Researcher: The target is prefoldin subunit 2 from Tremellales: MPPNASTSTIPPKLPPDQVPVVFQRIRSEMQSLAQKIGELESEAEEHALVLNTLQPLLQTAPERTCYRLIGGVLVQRTVADVIPTLETNYSGIKEVLETLTKSYKNKDEEFVAFQRQYDIQVSPRTP

The starting binder is a nanobody: QGQLVESGGGLVQPGGSLRLSCADAGDNFALSILAWYRQAPGKERELVARIFVSGRTEYADFVKGRFTISRDNAKSTLYLQMNSLKPEDTAMYYCARIDVFRRFREYWGQGTRVTVSA

Backbone model:
Amino acid sequence: MPPNASTSTIPPKLPPDQVPVVFQRIRSEMQSLAQKIGELESEAEEHALVLNTLQPLLQTAPERTCYRLIGGVLVQRTVADVIPTLETNYSGIKEVLETLTKSYKNKDEEFVAFQRQYDIQVSPRTP
Amino acid sequence: QGQLVESGGGLVQPGGSLRLSCADAGDNFALSILAWYRQAPGKERELVARIFVSGRTEYADFVKGRFTISRDNAKSTLYLQMNSLKPEDTAMYYCARIDVFRRFREYWGQGTRVTVSA
């Protein structure tokens, strides 16, 4: 009967009236992850754009003035001072994106397994 | 306002070891960049080590393999294992958390003192 029987524990079978509740919860969690991923992708693109603008200035004008907002106060910095911080932060965004993308993939696998387990009860036909 | 609390500092002889801890009650520890900084009297605060979300680490040149930064996300705790300590390592040590979701806002602890003297 189960097409993918395994040696791991099988979750308890849900009552039919609980299946749509759990289905919507998994979908909501995936939507939340997707929104967070999209927000960080935008932040990464902004960092990349700024780095592309500033990195050539390391060679030509490393002491050129840049301003940063730190704790609500504008702080005067130079191109040479700002770039290492932006590179660190950009690298950090990329790592968080990798983590969230992995979480989304894992949740998607949970979703597919849920659909397979209950398909005859709740799944709408898709093309 | 971060709730970072450092501990594990103290007095140690040259060549000795200490393990610093930094407990964080915040909600984004696992998805934050974490770091140790130090500040000796009359000097500017300087990076000691940084650890990223992936577990990737960066060390200041003066560390030269003597210190190891690590994180335990289950306990929301950052560590610094300090071996082969030298008198020039005497400083106040601070942990920092950089929150990616809050535009890289920095949260700092109050520091723990490390003294290395003969």

Where do they meet?

Modeller: All structures and binding effects here are computed rather than measured. Numbering is sequential along each chain, without an antibody scheme. The site is helical, covering target K36 to H47 and T88 to L100. The binder's CDR1 lies against target G92 and T99, CDR2 gathers around target E95, and CDR3 reaches the target's hydrophobic L40, I93 and V96.

Researcher: In CDR3, F104 rests on target H47, N89 and I93. What does F104->D do?

Modeller: It is predicted to bind worse, with no reliable placement on the target. A negative charge is probably unwelcome beside the target's nonpolar I93 and acidic E43.

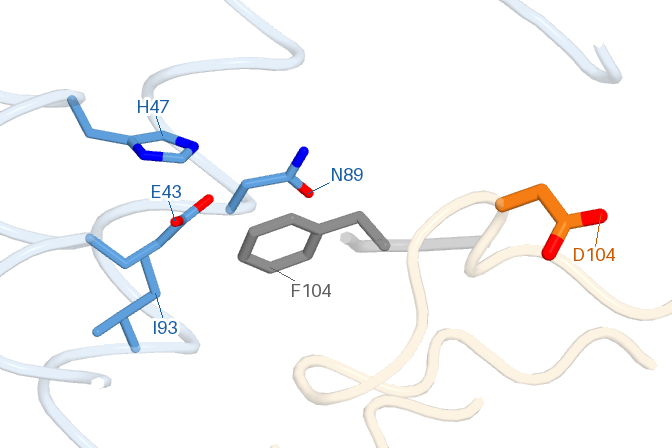
F104->D is overlaid on the earlier pose near target E43, H47, N89 and I93, with the old side chain gray, the new one orange and target residues blue. These views use one predicted model apiece and draw its polar contacts as dashes; some don't hold up in repeat predictions, and the text doesn't count them.

Researcher: And L31->V in CDR1, where leucine touches target T99?

Modeller: Predicted binding is worse, and the pose is uncertain. The shorter valine may not reach the helix.

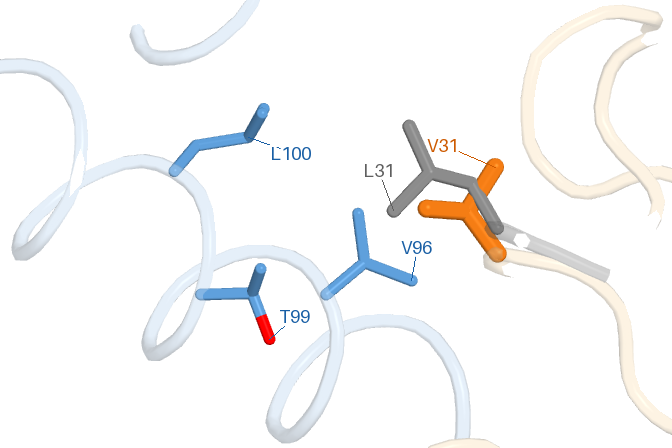
L31->V is shown with target V96, T99 and L100.

Researcher: R56 in CDR2 hydrogen-bonds to target S91 and forms a salt bridge with E95. What about R56->N?

Modeller: This design is predicted to bind worse than the start. No dependable pose emerges, but a short, neutral asparagine cannot keep the salt bridge, which may explain the loss.

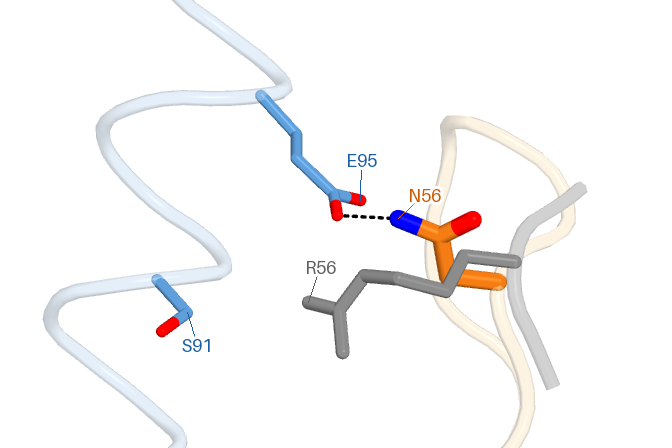
R56->N is shown with target S91 and E95.

Researcher: V53, also in CDR2, has a backbone hydrogen bond with target E95. How does V53->S fare?

Modeller: It is predicted to bind far better and becomes the working design. Serine only grazes target E95, V96 and T99, and binder S54 loses its backbone bond to E95. However, binder F52 now meets target G92, and binder F101 meets target K36. The smaller side chain may let the surrounding loops settle closer.

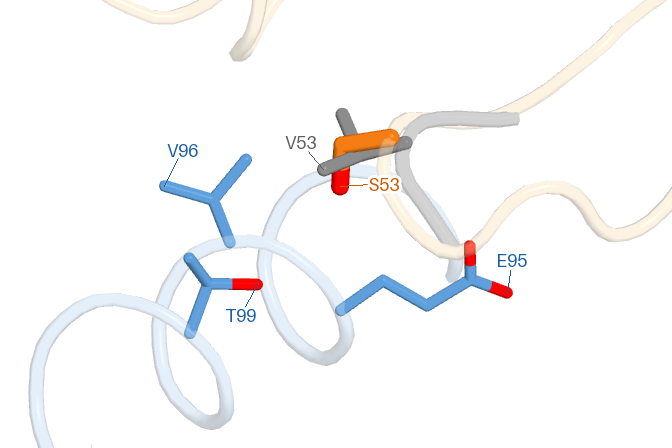
V53->S is shown with target E95, V96 and T99.

Researcher: Its neighbour S54 still touches and hydrogen-bonds to target E95. What happens with S54->Y?

Modeller: Binding is predicted to be far worse than for the working design. The pose is unresolved, though a large, rigid ring plausibly crowds the helix.

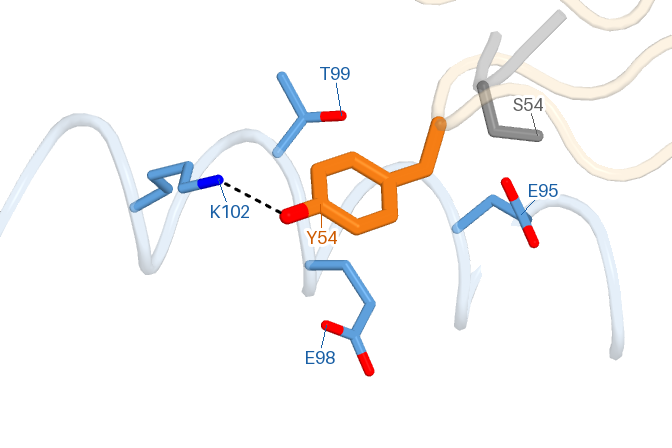
S54->Y is shown with target E95, E98, T99 and K102.

Researcher: And S54->L, replacing that same serine against target E95?

Modeller: That is predicted to bind better, so the working design takes it. L54 makes a backbone hydrogen bond to target E95 and lies against E95 and E98. Leucine probably suits the nonpolar stems of these glutamates without needing as much room as tyrosine.

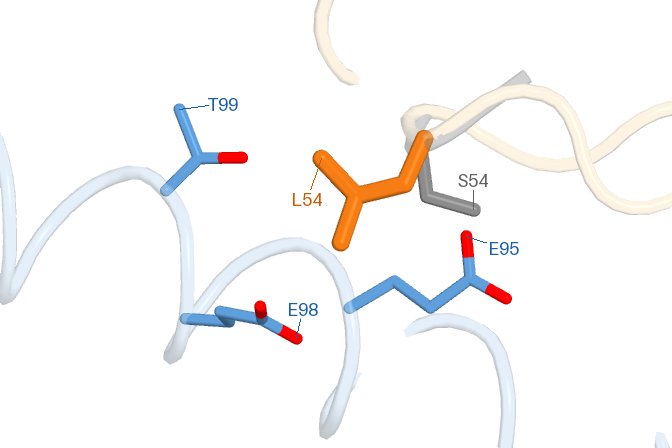
S54->L is shown with target E95, E98 and T99.

Researcher: What about I33->V/F52->N? I33 in CDR1 touches target T88 and G92, while F52 in CDR2 covers those plus S91 and E95.

Modeller: The pair is predicted to bind far worse, leaving no trustworthy pose. Shrinking both may uncover the surface around target G92, which has no side chain to fill the gap. Neither substitution can be blamed alone.

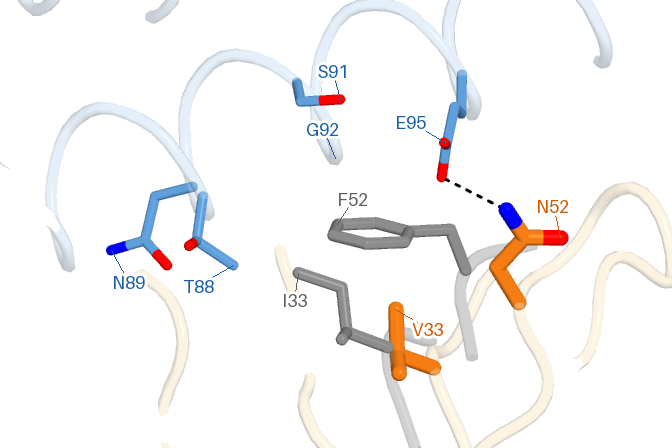
I33->V/F52->N is shown with target T88, N89, S91, G92 and E95.

Researcher: In CDR3, F101 contacts target K36, L40, V96 and L100, and binder F104 contacts target E43, H47, N89 and I93. What comes of F101->M/F104->L?

Modeller: Better binding is predicted, and both join the working design. M101 lies against target K36 and L100, with a backbone hydrogen bond to K36. L104 keeps target N89 and I93. Flexible nonpolar side chains may fit more easily than rings, but the gain belongs to the pair.

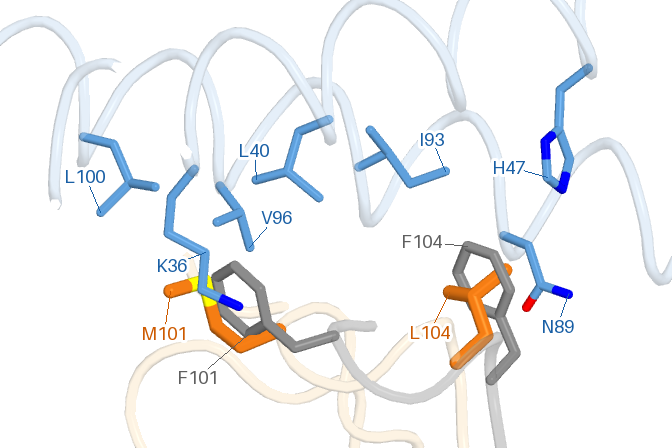
F101->M/F104->L is shown with target K36, L40, H47, N89, I93, V96 and L100.

Researcher: I98 in CDR3 just brushes target N89. Does I98->T matter?

Modeller: Predicted binding is about the same, so I98 stays. Threonine is equally marginal against target N89, suggesting that this position contributes little.

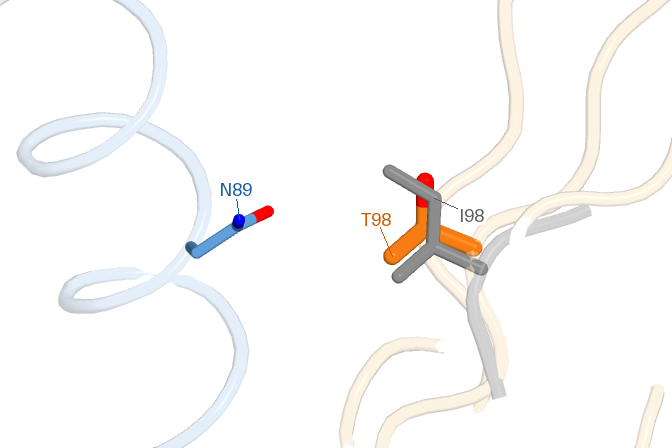
I98->T is shown with target N89.

Researcher: Binder V100, in the same loop, sits on target I93 and V96. What about V100->L?

Modeller: It is predicted to bind far worse. Leucine keeps those contacts and adds target G92, but the interface shifts. Binder L31 trades target T99 for L100, binder F52 leaves target S91, and binder L54 loses its backbone bond to target E95. Meanwhile, binder R56 gains a hydrogen bond to target S91, and binder M101 reaches target L40. The extra bulk may wedge the loops into a poorer fit despite those new contacts.

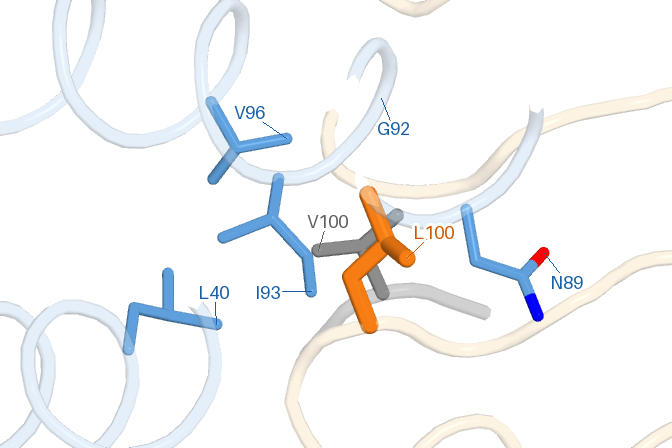
V100->L is shown with target L40, N89, G92, I93 and V96.

Researcher: And M101->L/L104->N? The methionine meets target K36 and L100, and the leucine meets target N89 and I93.

Modeller: The prediction is essentially unchanged, and the working design stands. L101 touches target K36 without the backbone bond, N104 retains only target N89, and binder V100 gains target G92. These contacts do not clearly explain why the losses cost so little.

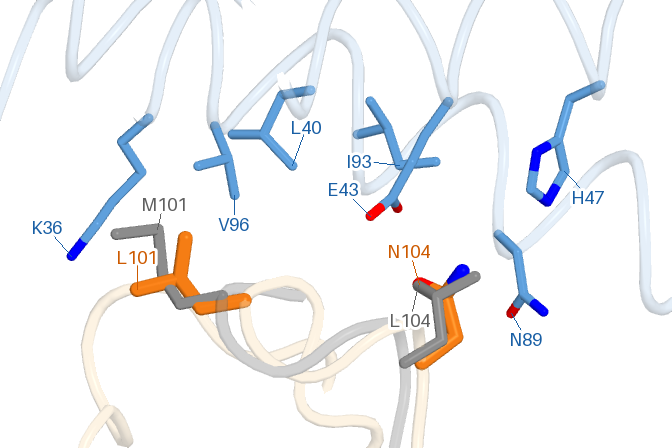
M101->L/L104->N is shown with target K36, L40, E43, H47, N89, I93 and V96.

Researcher: Back in CDR2, F52 spans target T88, S91, G92 and E95. How does F52->T compare?

Modeller: It is predicted to bind about as well and is not carried forward. Threonine hydrogen-bonds to target E95. Elsewhere, binder I33 reaches target N89, binder R50 hydrogen-bonds to target T85, and binder E44 forms a salt bridge with target R77. These may offset the lost ring.

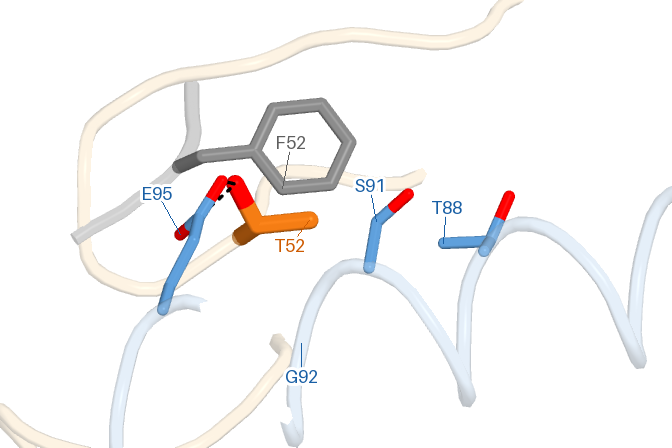
F52->T is shown with target T88, S91, G92 and E95.

Researcher: R103 in CDR3 scarcely reaches target E43. What does R103->N do?

Modeller: It makes no appreciable difference to predicted binding, and R103 remains. Asparagine also only skims target E43, so the arginine's charge probably adds little.

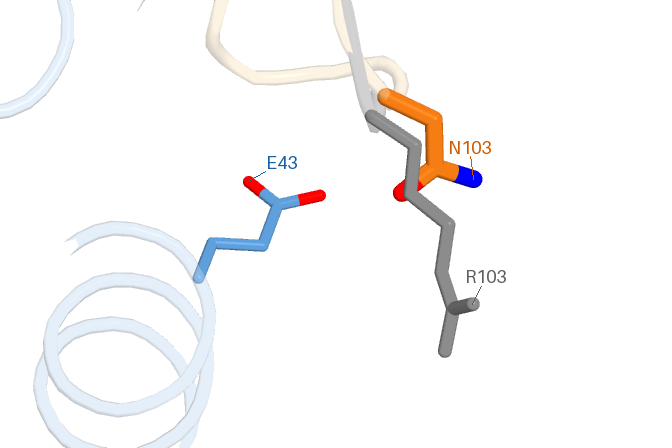
R103->N is shown with target E43.

Researcher: What about F52->L, replacing the ring over target T88, S91, G92 and E95?

Modeller: Binding is expected to stay level, so the working design keeps F52. Leucine holds all those contacts except T88. Binder S53 gains a backbone hydrogen bond to target E95, while binder R56 and E58 hydrogen-bond to target S91 and T88, respectively. An aromatic ring seems optional when neighbours compensate.

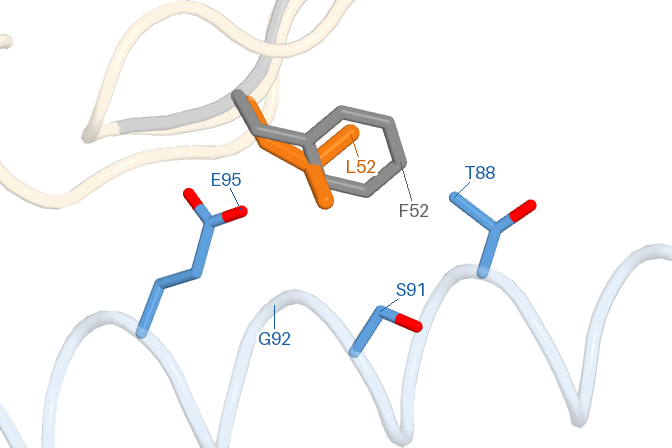
F52->L is shown with target T88, S91, G92 and E95.

Researcher: And M101->L alone? That CDR3 methionine touches target K36 and L100, with the backbone bond to K36.

Modeller: It is predicted to bind much the same, and M101 stays. Leucine makes only glancing contact with target L40, V96 and L100, which suggests that the bond to K36 is dispensable.

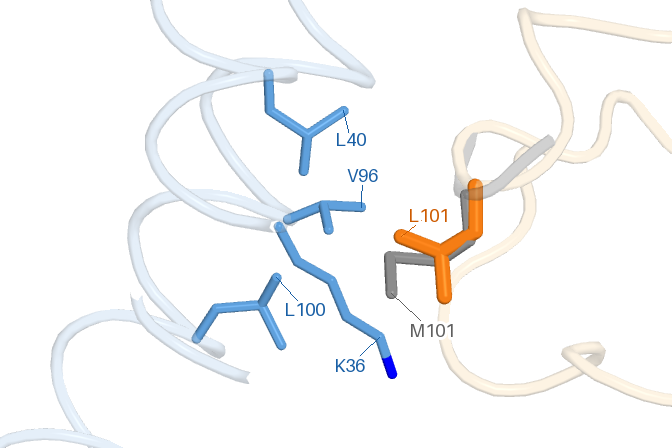
M101->L is shown with target K36, L40, V96 and L100.

Researcher: Which design comes out best overall?

Modeller: The one carrying V53->S/S54->L/F101->M/F104->L, which has a confidently modelled interface and is predicted to bind far better than the start: QGQLVESGGGLVQPGGSLRLSCADAGDNFALSILAWYRQAPGKERELVARIFSLGRTEYADFVKGRFTISRDNAKSTLYLQMNSLKPEDTAMYYCARIDVMRRLREYWGQGTRVTVSA

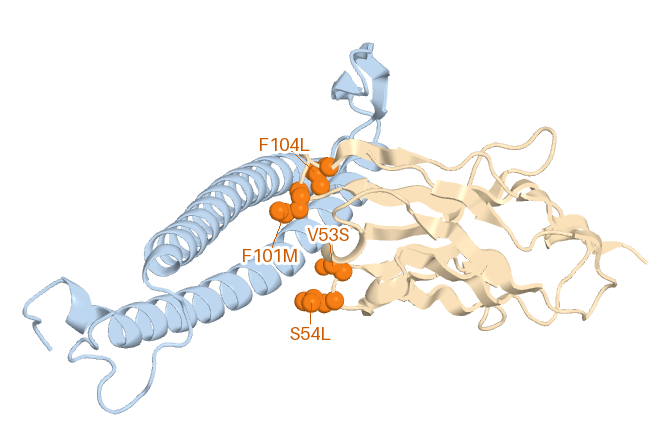
The whole final complex shows the target in pale blue, the binder in pale orange and the substituted side chains as orange spheres.

Researcher: What does this target want from a binder?

Modeller: The predictions favor closely sized nonpolar side chains along its helices, with polar contacts to target E95. In CDR2, that means a small serine at 53, leucine at 54 and arginine at 56 for the salt bridge. Binder L31 and V100 flank target V96, while binder I33, R50 and F52 cover the area around target T88. Methionine at binder 101 with leucine at 104 is preferred to paired phenylalanines, although both positions tolerate some change, as do 52, 98 and 103.

In the binder, the predictions argue against aspartate at 104, shortening 31, removing the charge at 56, tyrosine at 54, shrinking 33 and 52 together, and enlarging V100 to leucine.